Designing a minibinder for polyphosphate kinase

The target is polyphosphate kinase from Rhodobacterales.

Target sequence: MRHAAFALVLGLVAAPLGAHPHIFVETALRFEVNEQSEVTGVTVTWTYDDFFTLLILEDYGLDSDGDGRLTEAELDTLFGFDLIEWPEGFEGDLYVYSNGDKIEMPRPRPTGVSVENGFITATHYRDIPATPVEGLEVLQYDPTYYVAYDVTQGVSLTNTACEATVTDPNQAAAQAAVEEELNGGSMEDIFNEMRVGIHFSDTITISCAQPSN

Starting binder sequence: NRSEEIEMLIKQLEKYLRMFERLYRKIRDDPGVSEKTKERLKEIIQDLREELDMLEEELERERRR

Predicted complex (target, then binder):
């Protein structure tokens, strides 16, 4: 049988390490790119898994079964729910680099929320200081890896002369880093295990066609 | 620096802990929520507390250097 539960023993050990995500988010990104081939913002879509959706709907006193559509009033109470907690130093799990230098972004604003088939989908917008697409890298990850993001819904751009490239994380290096930390067992090793999220991030780059004269 | 990175991780886990503790308080006595869901949430909260304790010890050690 190919349905063997290979992880059954690990689940019973109840390891105290933060290397195991608890929230799974499928994402889409839509970048605003001006006529100067500069990124000026991004619409971020987060579709939350069924477990987390259930908990959030219960928290707001909404239909946790997920079978019915929410009313406009019910959606209004949920609007922006995922942007309320913004502790000092939190980056919103979105990182923009220009030639290796981190670009500081203001806090997002919520733009939408819906519930379909037992999944919450929320959207928000991040203003990005005008930054040339050349040398730009965008990552979406939770440093603690409590949330696992996956760009399954795609990357699009407002400028039709541009296209995005999504580069998968280096799975072999990510796996090796995790395995090395498990062998260490020190407090320093535990700290590194709590920061593994970057290893599982996609990297997004953008290129734009430039007319020649 | 390392101290600032540890502080950031602590604040992110504290954000999750506040959220999951609030969620658990809402559902723990709700007969419409399965015991499996309640137990899973309790396990997440316990893991967060243990990991926060570890990070706070590491932060204190780093500050003594």

Every structure and every shift in binding described here is computed, not measured.

1. True or false: Leu9Ser is expected to cost the starting binder some of its binding. Prediction: True, and the loss is large. The binder's Leu9 rests against the target's Phe191 and Arg195, whereas serine only grazes Phe191. A small polar side chain probably cannot replace the hydrophobic surface that leucine offers here. The starting design remains the best design so far.

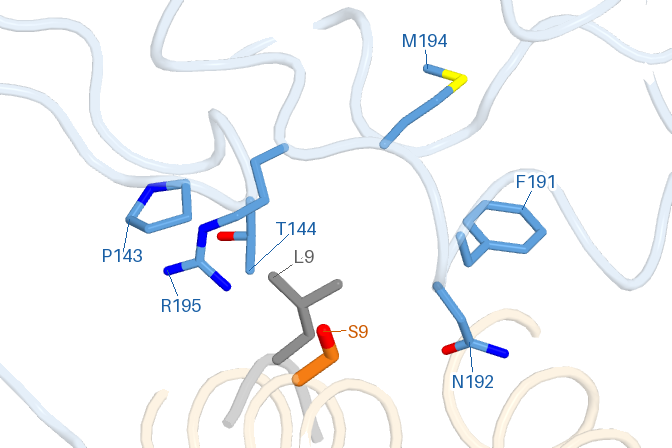
Leu9Ser, with the old side chain in gray, the new one in orange, and target residues including Phe191 and Arg195 in blue. In every panel, a dashed line is a polar contact in that particular model; the description keeps to bonds found in a majority of the models.

2. Can you tell whether Asp47Glu weakens or strengthens the binder's modelled grip? Prediction: It strengthens it. Aspartate scarcely reaches the target's His22 and Tyr146, but glutamate makes a hydrogen bond to His22. The charge is the same, so the likely benefit is the reach of one more methylene group. The binder's Leu55 also gains contact with the target's Ile190. This becomes the best design so far.

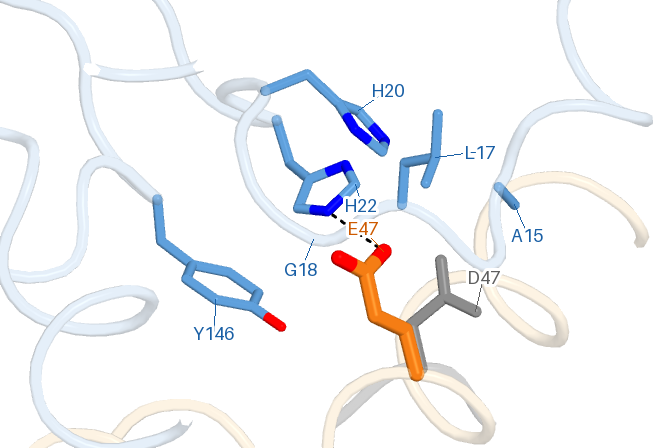
Asp47Glu, shown with the target's His20, His22 and Tyr146.

3. Does Ile6Leu together with Glu43Trp weaken the computed interaction? Prediction: No, it is essentially unaffected. Leucine lies against the target's Phe191 just as isoleucine does, and neither glutamate nor tryptophan at binder position 43 finds a lasting partner. Even a large aromatic ring seems to add little when it does not meet the target. Neither mutation is kept.

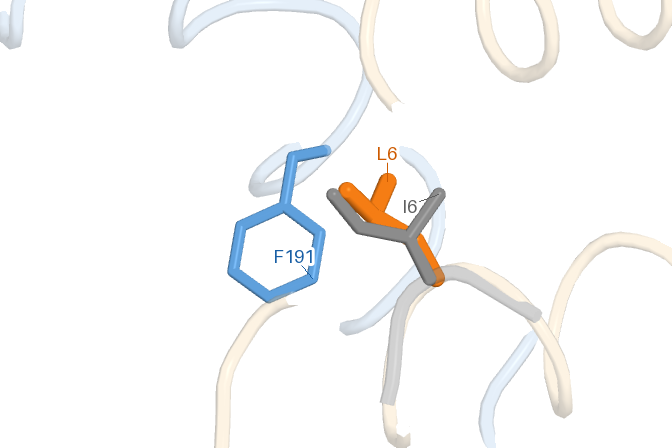
Ile6Leu, shown with the target's Phe191.

4. Is the variant with Tyr16Phe and Arg18Thr predicted to bind more strongly or more weakly? Prediction: More weakly. Phenylalanine keeps the ring against the target's Asp142, Tyr146 and Val147, but lacks the hydroxyl that hydrogen-bonds to Asp142. Threonine gives up the salt bridge from the binder's Arg18 to the target's Glu85. Each mutation takes a partner away from an acidic residue, so either or both could be responsible. Both are dropped.

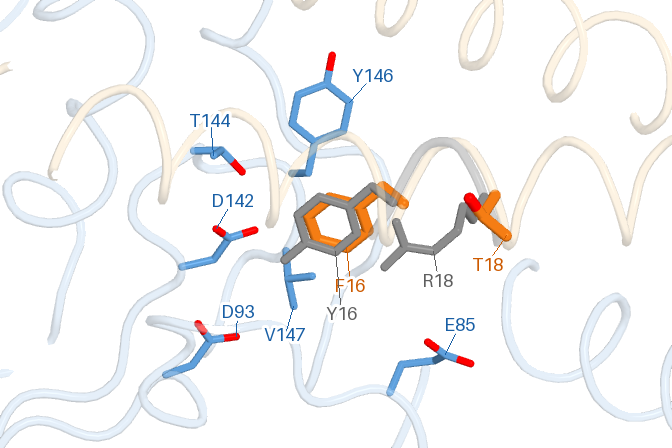
Tyr16Phe and Arg18Thr, with the target's Glu85, Asp142, Tyr146 and Val147.

5. True or false: combining Leu13Lys, Leu41Met, Glu51Tyr and Arg61Phe costs predicted binding. Prediction: True, a great deal is lost. Lys13 hydrogen-bonds to the target's Thr144, but loses leucine's contact with the target's Met194 and brings a charge into a hydrophobic spot. Tyr51 forfeits glutamate's hydrogen bond to the target's Tyr146. Met41 adds contact with the target's Phe51, while Phe61 has no steady partner. The mutations at 13 and 51 are plausible causes, though neither is isolated. The set is discarded.

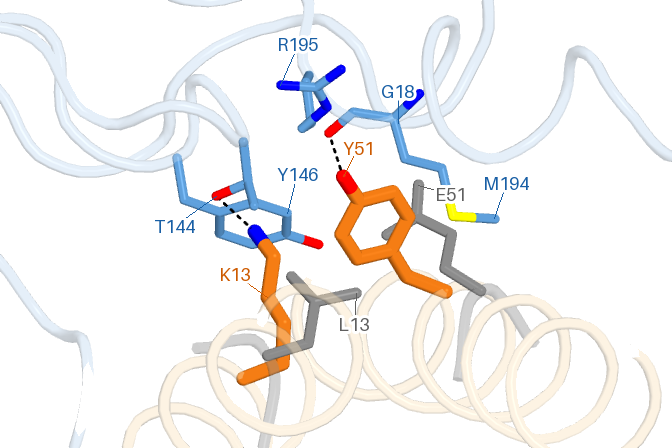
Glu51Tyr and Leu13Lys, with the target's Thr144, Tyr146 and Met194.

6. Would you say that Gln12Tyr with Leu41Thr loosens or tightens the modelled grip? Prediction: It tightens it. Glutamine contacts the target's Phe90 and Thr144; tyrosine keeps these, extends to Asp142 and Pro143, and hydrogen-bonds to Asp93. Thr41 only brushes the target's Leu55, where leucine sits snugly. Elsewhere, the binder's Phe20 now meets that same Leu55, and its Lys11 bonds to the backbone of the target's Glu88. Fuller contact at position 12 may explain the gain, but the mutations arrive together. Both enter the best design so far.

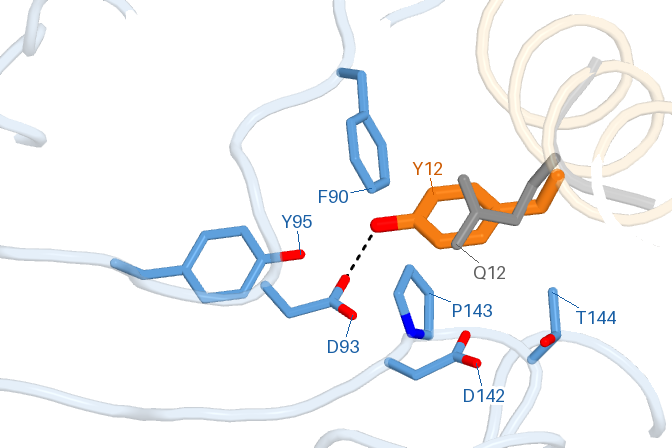
Gln12Tyr, with the target's Phe90, Asp93, Asp142, Pro143 and Thr144.

7. Do Lys11Arg and Arg40Gln weaken the computed interaction? Prediction: No, it hardly changes. Arg11 preserves lysine's contact with the target's Pro87 and its hydrogen bond to the Glu88 backbone. Gln40 leans on the target's Phe51 as arginine does, which suggests that this contact needs no positive charge. Neither mutation is carried forward.

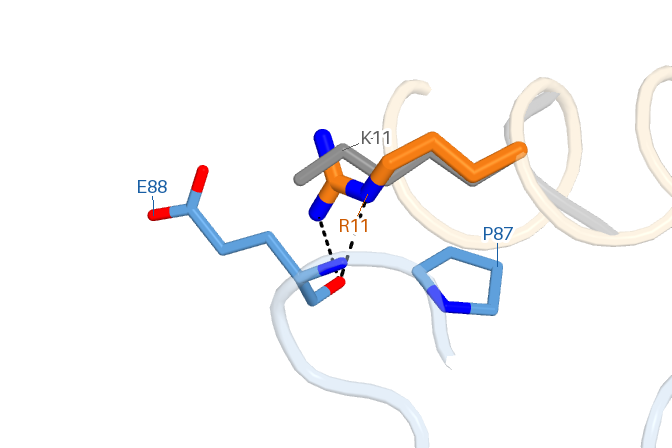
Lys11Arg, with the target's Pro87 and Glu88.

8. Is Tyr12Phe with Arg18Lys predicted to strengthen or weaken binding? Prediction: Neither; it stays about the same. Phe12 loses the hydrogen bond to the target's Asp93, stays on Phe90 and Thr144, and trades Asp142 and Pro143 for Pro87 and Gly89. Lys18 maintains the salt bridge to the target's Glu85. The hydroxyl at 12 therefore looks dispensable, and either positive side chain seems to serve at 18. The best design so far is unchanged.

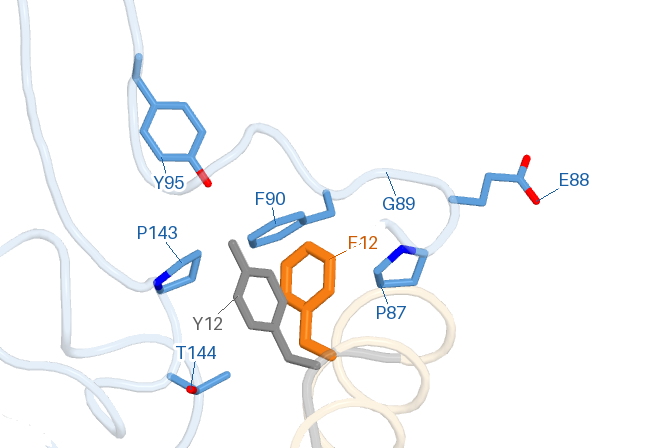
Tyr12Phe, with the target's Pro87, Gly89, Phe90 and Thr144.

9. True or false: Leu13Glu with Glu51Tyr is expected to reduce binding. Prediction: True, binding is lost. Glu13 leaves leucine's place against the target's Thr144 and Tyr146 and lies against Met194 instead. Tyr51 touches the target's Pro16 and Met194, but again lacks the hydrogen bond to Tyr146. Both mutations pull away from Tyr146, a likely reason for the decline, although their shares cannot be separated. Neither is kept.

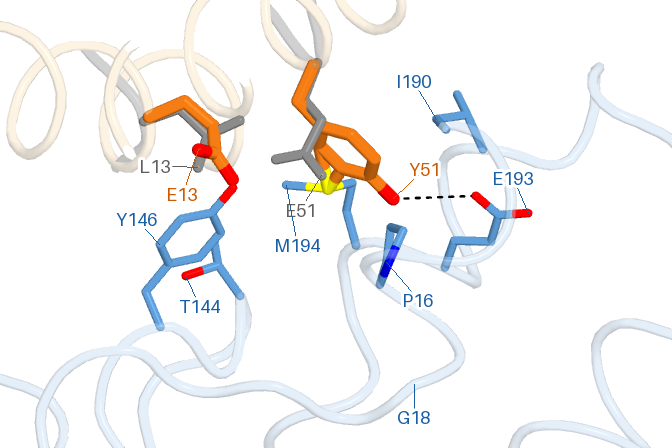
Glu51Tyr and Leu13Glu, with the target's Pro16, Thr144, Tyr146 and Met194.

10. Can you tell whether Leu9Asp, Tyr12Trp, Phe20Met and Leu48Val together weaken or strengthen the modelled grip? Prediction: They weaken it greatly. The binder shifts on the target. Asp9 loses leucine's contacts with the target's Met194 and Arg195, and Trp12 moves from the target's Phe90 patch to Ile23 and Tyr146. Met20 exchanges the target's Ile23 for Phe51, and the shorter Val48 no longer rests on the target's Tyr146. A penalty for polarity at position 9 would agree with step 1, but so much moves that no single cause is established. All four are dropped.

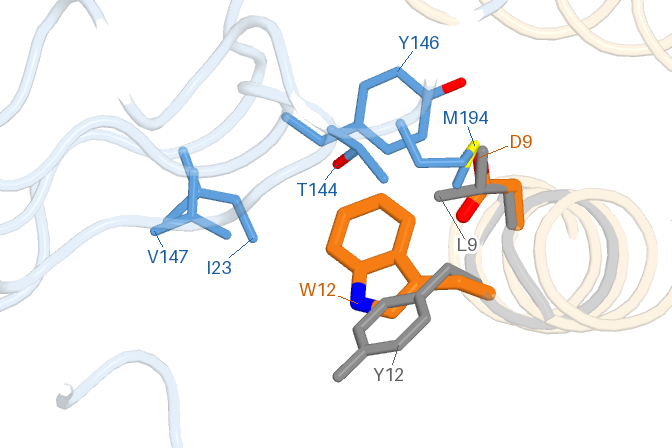
Tyr12Trp and Leu9Asp, with the old binder laid onto the new pose and the target's Ile23, Thr144, Tyr146 and Met194 drawn.

11. Do Arg2Lys, Met8Ala, Tyr12Arg and Lys15Ala weaken the computed interaction? Prediction: No, it is essentially unaffected. Arg12 stays on the target's Phe90 and forms salt bridges with Asp93 and Asp142, while Lys2 settles against the target's Phe191. Ala8 loses contact with the target's Gly89, and Ala15 gives up most of lysine's contact with the target's Glu85, Pro87 and Phe90. The new charge pairs may offset these losses, or the lost contacts may matter little. The set is not adopted.

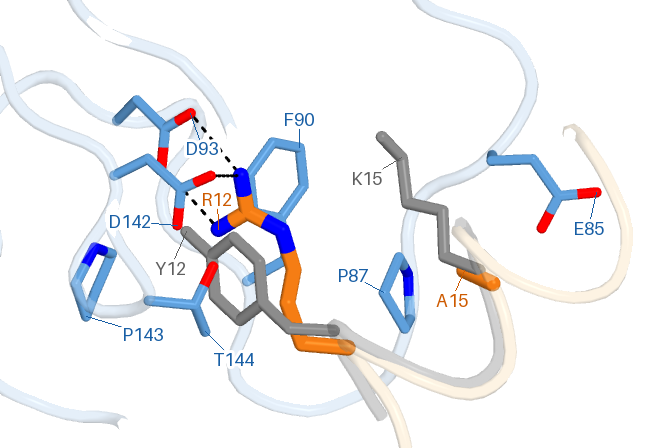
Tyr12Arg and Lys15Ala, with the target's Glu85, Pro87, Phe90, Asp93 and Asp142.

12. Is the Glu58Val variant predicted to bind more strongly or more weakly? Prediction: Neither; binding stays about level. The binder's Glu58 has no steady partner, whereas valine meets the target's Met187. Two hydrophobic side chains suit each other, and the binder's Arg2 also gains a salt bridge to the target's Glu188, so the contacts do not explain the lack of improvement. Glutamate stays.

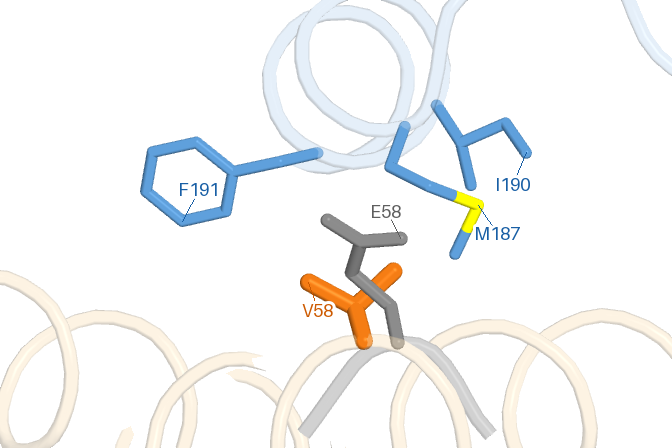
Glu58Val, with the target's Met187, Ile190 and Phe191.

13. True or false: Arg2Leu, Leu23Ala, Thr37Ile and Glu51Asp together cost predicted binding. Prediction: False; the design gains binding. Leu2 sits against the target's Phe191, which arginine only skims. Ala23 keeps the target's Leu55 but releases Ile56 and Asp59, and Ile37 keeps the target's Phe51 but releases Leu54. Asp51 retains the hydrogen bond to the target's Tyr146 while leaving Met194. Elsewhere, the binder's Leu9, Met19 and Phe20 gain the target's Pro143, Ile56 and Phe51, respectively. A better hydrophobic fit may be the reason, but no mutation can be credited alone. All four join the best design so far.

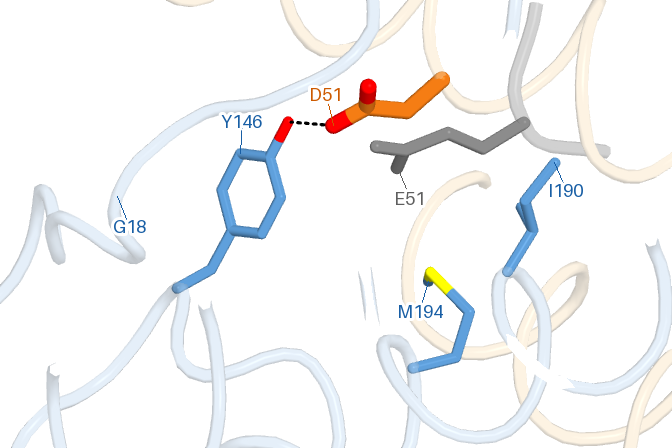
Glu51Asp, with the target's Tyr146, Ile190 and Met194.

14. Would you say that Tyr12Met, Arg22Lys, Ile44Val and Glu58Asp loosen or tighten the modelled grip? Prediction: Neither, it is essentially unchanged. Met12 covers the target's Phe90, Pro143 and Thr144 without tyrosine's hydrogen bond, suggesting that a ring is not required. Lys22 preserves the salt bridge to the target's Asp59. Val44 keeps the target's His22 but loses Phe51, and Asp58 loses the contact that glutamate now makes with the target's Phe191. The set is tolerated but not kept.

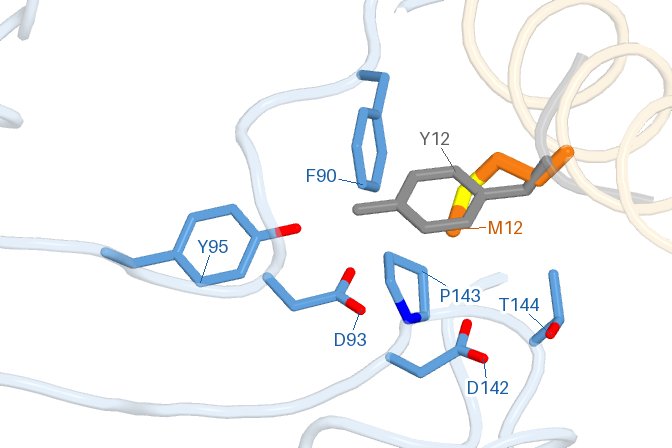
Tyr12Met, with the target's Phe90, Asp93, Pro143 and Thr144.

15. Does Lys15Asn weaken the computed interaction? Prediction: No, it is much the same. Both side chains lie against the target's Glu85, and lysine has no salt bridge there to lose. Together with the alanine in step 11, this suggests that binder position 15 needs no charge. Lysine stays.

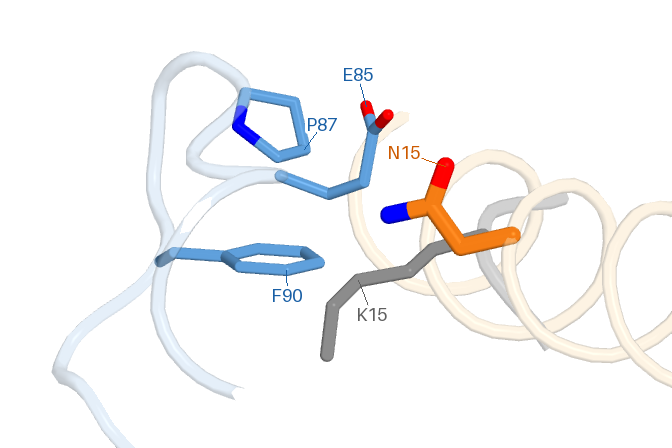
Lys15Asn, with the target's Glu85, Pro87 and Phe90.

16. Is the combination of Tyr16Leu, Ala23Gly, Arg40Tyr and Leu48Phe predicted to strengthen or weaken binding? Prediction: To weaken it. Leu16 still meets the target's Tyr146 and Val147 but loses Asp142, hydrogen bond included. Gly23 scarcely reaches the target's Leu55, and glycine tends to destabilize helices. Tyr40 and Phe48 keep the existing contacts with the target's Phe51 and Tyr146, respectively. The missing bond to Asp142 echoes step 4, though neither step isolates it. These mutations are dropped.

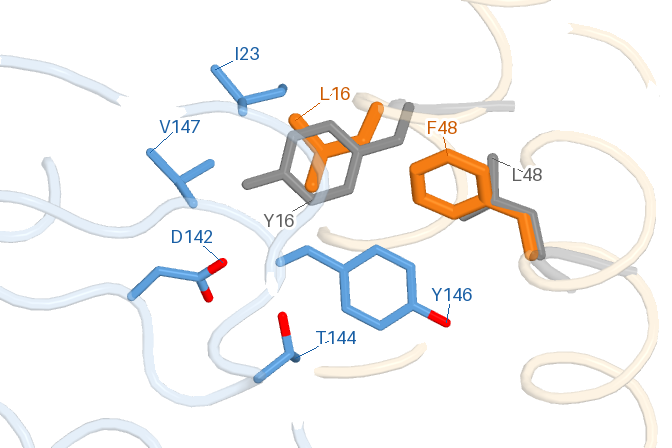
Tyr16Leu and Leu48Phe, with the target's Asp142, Tyr146 and Val147.

17. True or false: Leu2Lys is expected to cost some binding. Prediction: False; binding is retained. Lysine rests on the target's Phe191 as leucine does, plausibly through the hydrocarbon part of its side chain. This argues against leucine at position 2 being essential to the gain in step 13. The mutation is not adopted.

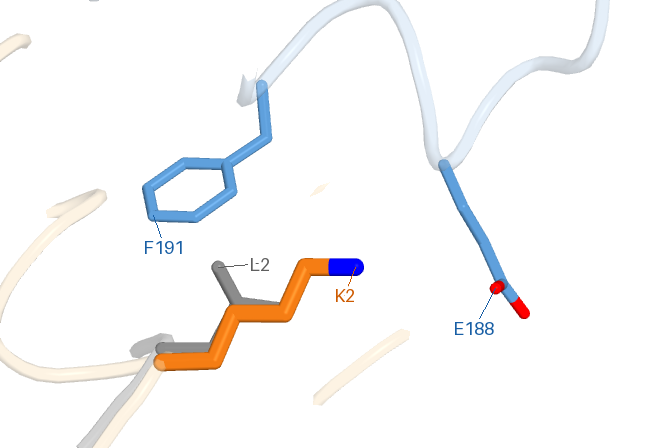
Leu2Lys, with the target's Glu188 and Phe191.

The best design overall comes from step 13 and is predicted to bind far better than the start, with a confidently modelled interface. It carries Arg2Leu, Gln12Tyr, Leu23Ala, Thr37Ile, Leu41Thr, Asp47Glu and Glu51Asp.

Final binder sequence: NLSEEIEMLIKYLEKYLRMFERAYRKIRDDPGVSEKIKERTKEIIQELREDLDMLEEELERERRR

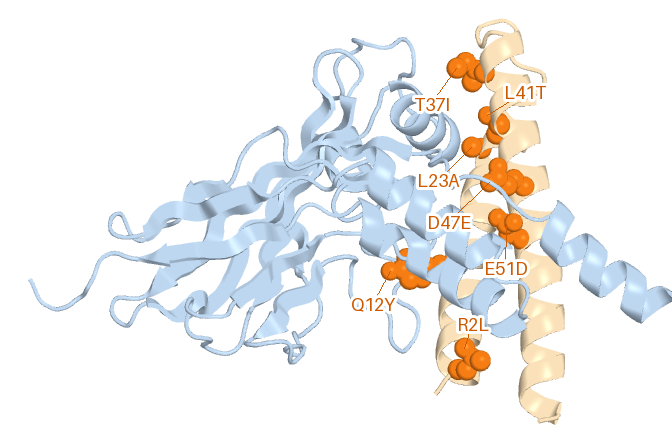
The whole final complex, with the target in pale blue, the binder in pale orange, and side chains that differ from the start as orange spheres.

What, then, does this target want from a binder? The clearest lessons come from single mutations: the predictions favor hydrophobic leucine at binder position 9, and glutamate at 47, long enough to hydrogen-bond to the target's His22. Grouped mutations suggest that they also favor surrounding the target's Tyr146 with leucines at 13 and 48, a hydrogen-bonding aspartate or glutamate at 51, and a tyrosine at 16 whose hydroxyl reaches the target's Asp142.

At binder position 12, the predictions favor a side chain that covers the target's Phe90 and its neighbors; designs with tyrosine, phenylalanine, methionine or arginine fare similarly. Arginine or lysine at 18 and 22 pairs with the target's Glu85 and Asp59, while the binder's Met19, Phe20, Ile37 and Ile44 cover the hydrophobic patch around the target's Phe51. Binder positions 2, 15 and 58 tolerate the replacements tried.

The predictions disfavor serine at 9. Less certainly, since these changes come with others, they also disfavor aspartate at 9, a charge at 13, tyrosine at 51, and giving up the hydroxyl at 16 or the positive charge at 18.